The site on this target asks a binder to handle mixed charge at close range. Basic side chains dominate it (K17, R18, R45, K56, R59, R76 and R77), but the acids D13, E37 and D75 sit among them, and greasy or aromatic patches lie between: L16, P19, Y20, W47, F73 and P74. A binder needs acids to pair with the bases, yet an acid that strays beside D13, E37 or D75 meets its own charge. The target is an integron gene cassette protein from bacteria, and the binder is a 68-residue helical minibinder. Everything here, structures and outcomes alike, is computed by a model; nothing has been measured.

Target sequence: MSEYKFTQYFENDVLLKRPYLKKEWCIRVIQNPLKCEPQENNRFRFWGIIPEFDNKILRVITLENKTTIHNAFPDRRFKL

Starting binder sequence: QNPEEEEEEINRIGDQIIDRIKEYLPFGSPEFTEIVMRIWAIAEKVDEPEEFRRMAEEILREVEEMAQ

Here is the predicted structure of the unmutated complex.
């Protein structure tokens, strides 16, 4: 069984609007983030570097369980 | 301005404009995909959310004109 899931919003909206995204990038960020913190609506946000995406930092948003991915996008403004 | 809020605003603007593009191009089609990749390429170069909005709206106008 996969321990990671993606919401229907991620599958049916996010990936189509952001065709450059890879699901495996999101999982990788969650597994070894630079930073993780709570955000509104009982969600969590994670940041991680994606070497094969020009070393960009990807922000990944999960539901409360930290394993169901809801959204993701590059974050040029992230600073530790 | 809060950098995290600015990044969220740029992404919100892009999402809104892409929702408008869906009215003209089939969601997920090769033509749609090409247009959205142009929009996100602009997002990589632009620092200010309102400048991004102006530039992305030009792409939307191109799509609207092609549909006439």
């Amino acid at each position: 069984m996969s321990e990671y899931k993606f919401t229907q919003y991620f599958e049916n909206d996010v990936l189509l609007k952001r065709p450059y995204l890879k699901k495996e990038w999101c999982i990788r960020v969650i597994q070894n983030p630079l930073k993780c913190e709570p955000q509104e609506n009982n969600r969590f946000r994670f940041w991680g570097i994606i070497p094969e995406f020009d070393n960009k930092i990807l922000r990944v948003i999960t539901l409360e369980n930290k394993t169901t991915i809801h959204n993701a996008f590059p974050d040029r403004r992230f600073k530790l | 301005q809060n950098p995290e809020e600015e990044e969220e605003e740029i992404n919100r603007i892009g999402d809104q404009i892409i929702d408008r593009i869906k009215e003209y191009l089939p969601f997920g089609s090769p033509e749609f995909t090409e247009i959205v990749m142009r929009i996100w390429a602009i997002a990589e170069k632009v620092d200010e959310p309102e400048e991004f909005r102006r530039m992305a709206e030009e792409i939307l106008r191109e799509v609207e004109e092609m549909a006439q």

The starting binder lays two helices on the site. Helix 1 is rich in acids and runs past R45, R59, R77, R18 and K17. Helix 2 brings T33, V36, M37 and W40 to P19, Y20 and R18, and E44 to K56. The loop after helix 2 reaches R76 and R77. Each mutant below is compared with the template, meaning the best design so far, which at first is this starting binder.

The first mutant carries D19S, in helix 1. The outcome of D19S for engagement of the target is a large predicted loss. In the template, binder D19 forms a salt bridge with target K17, although it also sits near the like-charged D13. S19 still hydrogen-bonds to K17, so losing that partner is not the explanation. The serine is smaller and uncharged, and N11 elsewhere on helix 1 loses its hydrogen bond to R18; the contacts account for the size of the drop only in part. The template keeps D19.

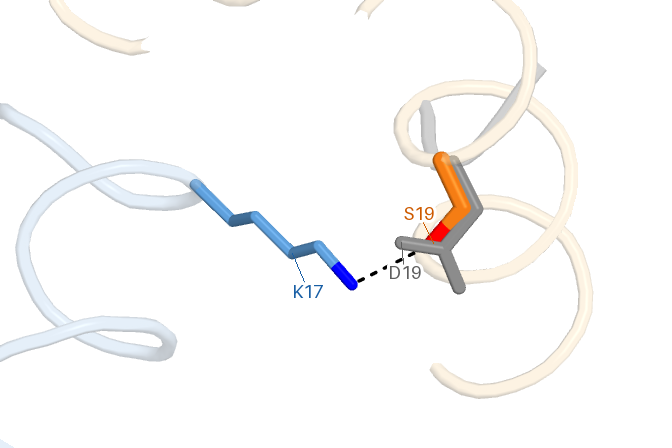
D19S on binder helix 1 beside target K17, with the old side chain in gray, the new one in orange and the target in blue. These views use one predicted model apiece and draw its polar contacts as dashes; only those that persist from model to model count as bonds in the text.

The next mutant combines K22R, F32L and V46L. So, this triple variant versus the template: it is predicted to bind much weaker. R22 stays near the like-charged K17, just as K22 does. L32 loses the slight touch that F32 has on L16. At position 46 the hydrogen bond to R76 comes from the binder's backbone, and it survives the change of side chain. N11 also loses R18, F27 loses its packing on D13, and T33 its packing on P19. The loss can't be assigned to any one replacement, and all three are dropped.

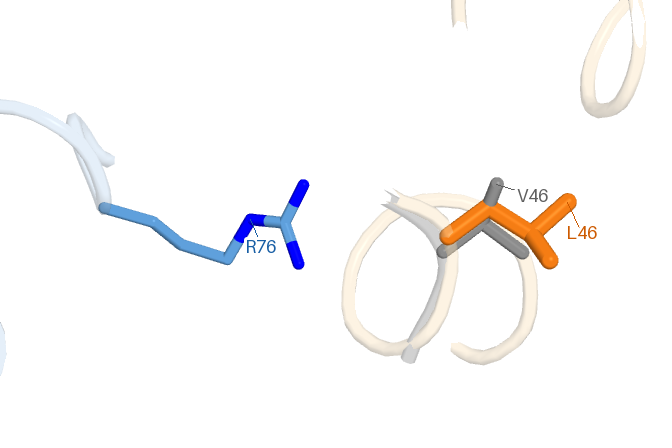
V46L in the loop after binder helix 2, beside target R76.

E6Y, D15W and F32D come together in the next mutant. Logged E6Y, D15W and F32D. Predicted affinity for the target: much worse. In the template, E6 pairs with R77 and D15 pairs with R18, while F32 only grazes L16. The model can't place this mutant reliably on the target, so its new contacts are unknown. Two acids facing arginines are gone and a charge has entered a greasy spot, which plausibly hurts, but the three effects can't be separated. The template is unchanged.

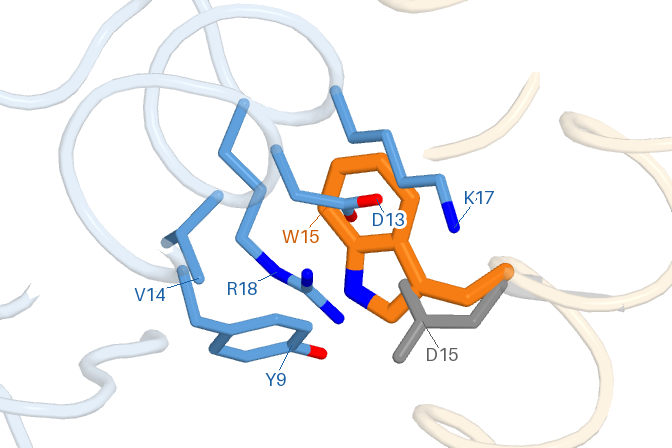
D15W laid onto the template's pose, near target Y9, D13, V14, K17 and R18.

E8Y, also in helix 1, is tested alone. The outcome of E8Y for engagement of the target is a predicted loss. E8 forms salt bridges with both R45 and R59. Y8 makes only slight contact with R59 and F73, and neighboring E7 stops packing on R77. The likely reason is that a neutral ring can't replace an acid shared by two arginines. E8 stays.

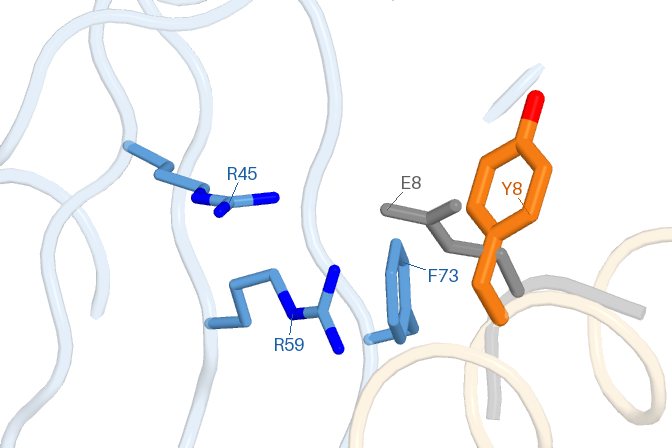
E8Y on binder helix 1, beside target R45, R59 and F73.

One position back is E7T. So, the E7T variant versus the template: it is predicted to bind tighter. E7 has a salt bridge with R77 but also lies against D75, an acid like itself. T7 gives up the salt bridge, packs on F73 and D75, and hydrogen-bonds to D75. A plausible reading is that removing the clash of like charges is worth more than the lost pairing. T7 is carried forward into the template.

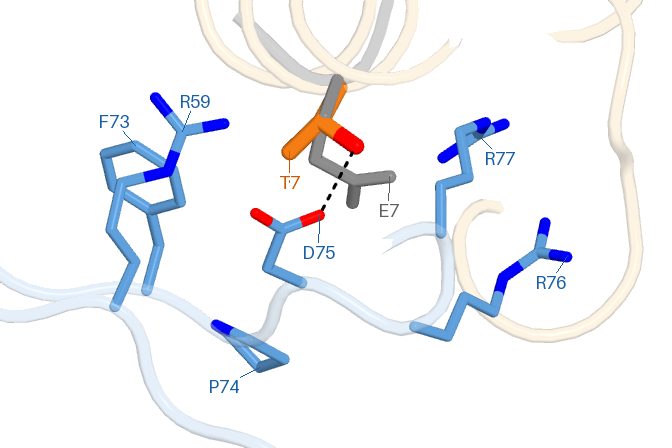
E7T on binder helix 1, beside target R59, F73, P74, D75, R76 and R77.

On helix 2, the next mutant has E44Y. Logged E44Y. Predicted affinity for the target: worse. E44 forms a salt bridge with K56, while its backbone hydrogen-bonds to R76. Y44 keeps the backbone bond and packs broadly over K56, P74 and R76, but it has no charge to offer K56, and A43 loses its own backbone bond to R76. The extra packing apparently doesn't repay the lost pairing. E44 stays.

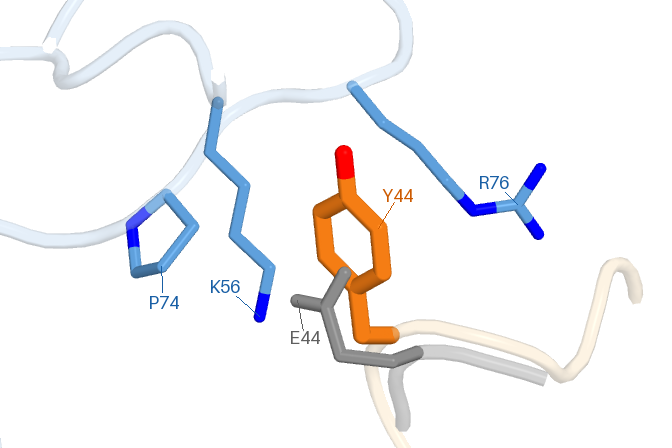
E44Y on binder helix 2, beside target K56, P74 and R76.

N11Q, F27P and E34A arrive as a set. The outcome of N11Q, F27P and E34A for engagement of the target is a predicted improvement. Q11, in helix 1, keeps what N11 does: a hydrogen bond to R18 and packing on F73. P27, in the loop between the helices, packs on L16 alone, where F27 also covers D13 and K17. Position 34 has no steady contact before or after. Elsewhere, E4 now packs on W47, F32 packs on L16, and the backbone of D15 hydrogen-bonds to K17. Which replacement helps is not resolved, and all three join T7 in the template.

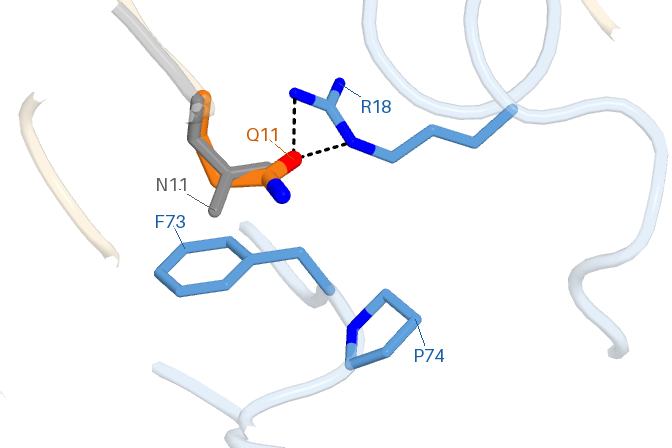
N11Q on binder helix 1, beside target R18, F73 and P74.

The following mutant holds D15T, I18L and E44D. So, this variant versus the template: it is predicted to bind much weaker. D15 pairs with R18, I18 packs on K17, and E44 pairs with K56. No trustworthy placement of the mutant emerges, so what the new side chains do can't be read. Losing the acid at 15 is a reasonable suspect, but only a suspect. None of the three is kept.

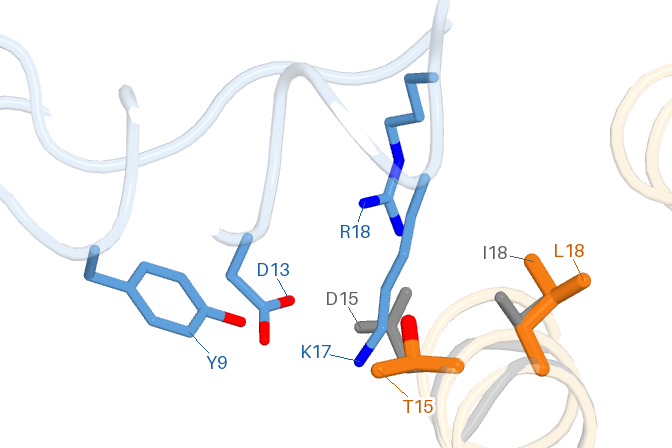
D15T and I18L laid onto the template's pose, near target Y9, D13, K17 and R18.

K22Q, W40S and D47R are made together. Logged K22Q, W40S and D47R. Predicted affinity for the target: much worse. W40 packs on R18 and Y20 and its side chain hydrogen-bonds to the backbone of K17; S40 has only a faint touch on Y20. D47 has a salt bridge with R76, whereas R47 puts a positive charge beside that arginine, though its backbone bond to R77 persists. Q22 merely brushes L16 and K17. The lost aromatic surface and the reversed charge both look costly, but their shares are unknown. The template stands.

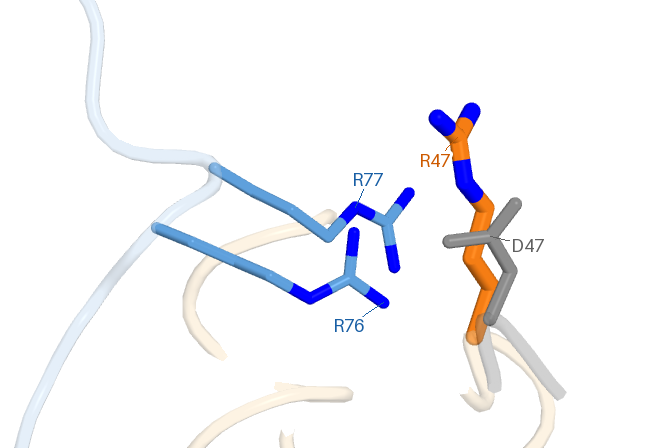
D47R in the loop after binder helix 2, beside target R76 and R77.

Near the start of helix 1, the next mutant has E4D. The outcome of E4D for engagement of the target is no real predicted change. E4 pairs with R45, packs on W47 and has a backbone hydrogen bond to R59, all while near the like-charged E37. The shorter D4 loses the packing and the backbone bond, but pairs with both R45 and R59. Gains and losses seem to balance. With no advantage shown, E4 stays.

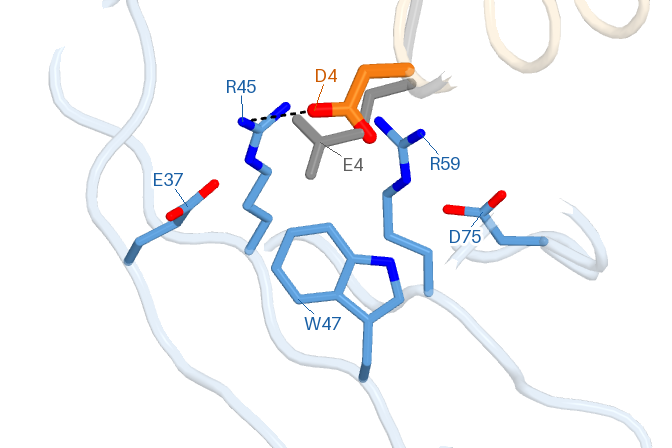
E4D on binder helix 1, beside target E37, R45, W47, R59 and D75.

P3E, Q11K and D47E form the next set. So, this variant versus the template: it is predicted to bind much weaker. E3 still packs on R77 and adds a salt bridge with K79. K11 still packs on F73 but loses the hydrogen bond to R18, as might be expected when one positive charge faces another. E47 keeps the backbone bond to R77 but not the salt bridge with R76. The drop belongs to the set, and the template doesn't change.

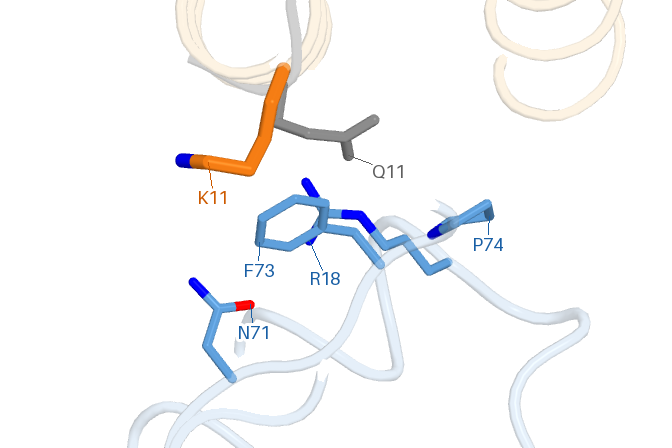
Q11K on binder helix 1, beside target R18, N71, F73 and P74.

T7E, Q11E and K22R are combined next, the first restoring the starting residue. Logged T7E, Q11E and K22R. Predicted affinity for the target: worse. On paper the contacts look richer: E7 pairs with R76 and R77, E11 with R18, and R22 with D13. But E7 again sits against D75, and D47 loses its salt bridge with R76. More salt bridges don't bring a better prediction here, and the contacts don't fully say why. T7, Q11 and K22 remain.

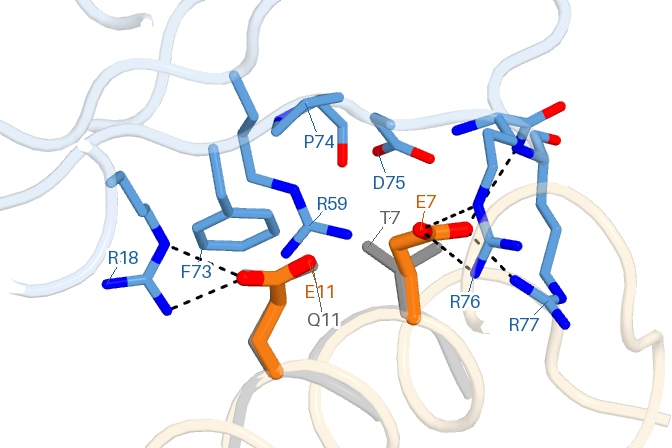
T7E and Q11E on binder helix 1, beside target R18, R59, F73, P74, D75, R76 and R77.

The next mutant has E4K, E8D and D19E, all in helix 1. The outcome of E4K, E8D and D19E for engagement of the target is a large predicted loss. The whole binder shifts on the target. K4 finds no steady partner, D8 leaves R45 and R59 for R76, and E19 sits near D13 without its salt bridge to K17. P3 and E6 also let go of R77. A positive charge at 4 fits poorly beside R45 and R59, but the shift prevents blaming one replacement. All three are rejected.

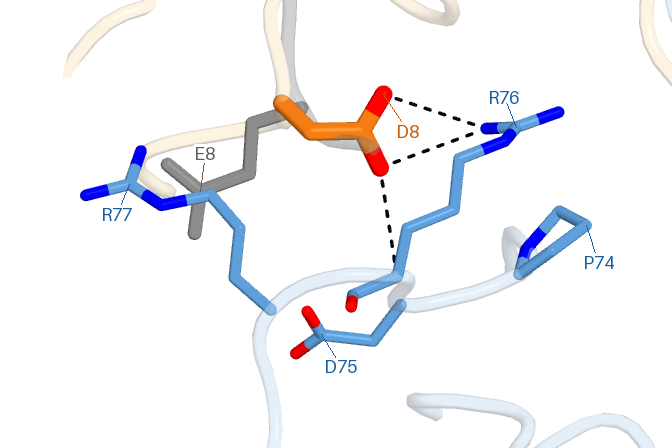
E8D on binder helix 1, with the template laid onto the mutant's pose, near target P74, D75, R76 and R77.

K45E lies on helix 2 at the edge of the interface. So, the K45E variant versus the template: they are predicted to bind about the same. K45 only grazes R76, and so does E45. Even a reversed charge seems to matter little where contact is this slight. K45 stays.

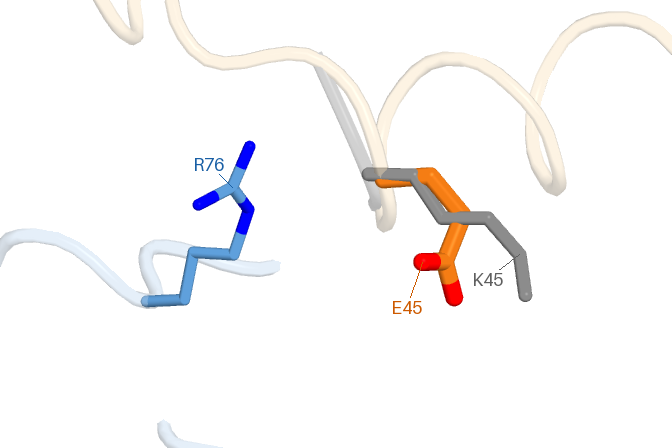
K45E on binder helix 2, beside target R76.

Position 19 returns with D19H. Logged D19H. Predicted affinity for the target: much worse. H19 has no steady contact with the target, so the link to K17 disappears, and T7 loses its hydrogen bond to R77. The bulkier ring probably suits this spot badly. D19 stays.

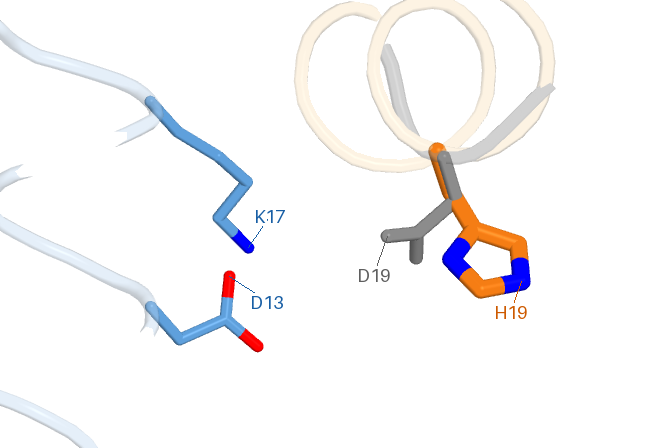
D19H on binder helix 1, beside target D13 and K17.

The last mutant has D19N. The outcome of D19N for engagement of the target is no real predicted change. N19 is nearly the same size as D19 and hydrogen-bonds to K17, without the charge. D47 gains a salt bridge with R77, while T7 loses its hydrogen bonds to D75 and R77. A full negative charge therefore seems dispensable at 19. The template keeps D19.

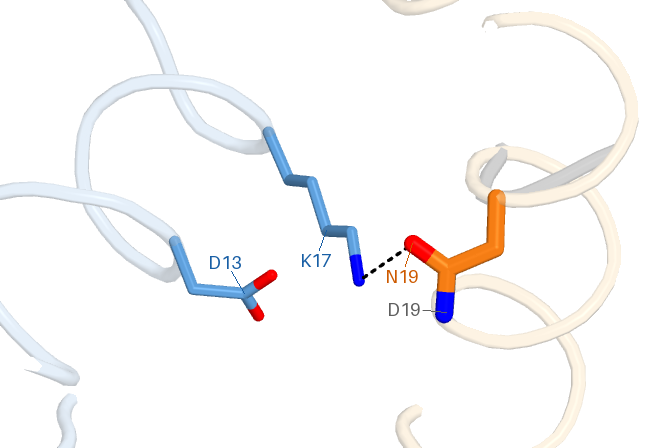
D19N on binder helix 1, beside target D13 and K17.

The best design is thus the starting binder with E7T, N11Q, F27P and E34A, and it is predicted to bind far better than the start.

Final binder sequence: QNPEEETEEIQRIGDQIIDRIKEYLPPGSPEFTAIVMRIWAIAEKVDEPEEFRRMAEEILREVEEMAQ

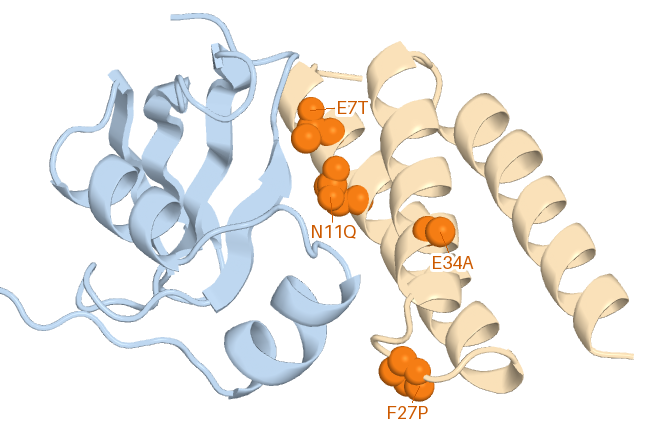
The whole final complex, target in pale blue and binder in pale orange, with the side chains that differ from the start as orange spheres.

What the predictions favor is an acidic helix 1 with its charges carefully placed. Position 8 wants a glutamate for R45 and R59; tyrosine alone is worse there. Position 4 takes either acid, while lysine appears only in a losing set. Position 7, beside D75 and F73, favors a small polar threonine over glutamate. Position 19 accepts aspartate or asparagine near K17 and D13, but not serine or histidine, so a hydrogen bond to K17 is not enough by itself. Position 11 does well with a neutral glutamine that reaches R18 and F73, though it has only been tried within sets.

On helix 2, position 44 wants an acid for K56, and glutamate beats tyrosine; aspartate is tested only in a losing set. W40 on R18 and Y20, and the acids D15 near R18 and D47 near R76, look worth keeping, but each has been replaced only alongside other residues. Position 45 is tolerant. The things to avoid are an acid pressed against D75, a neutral ring where an acid pairs with a base, and, more tentatively, a positive charge facing the arginines. Counting contacts is no substitute for checking which charges they bring together.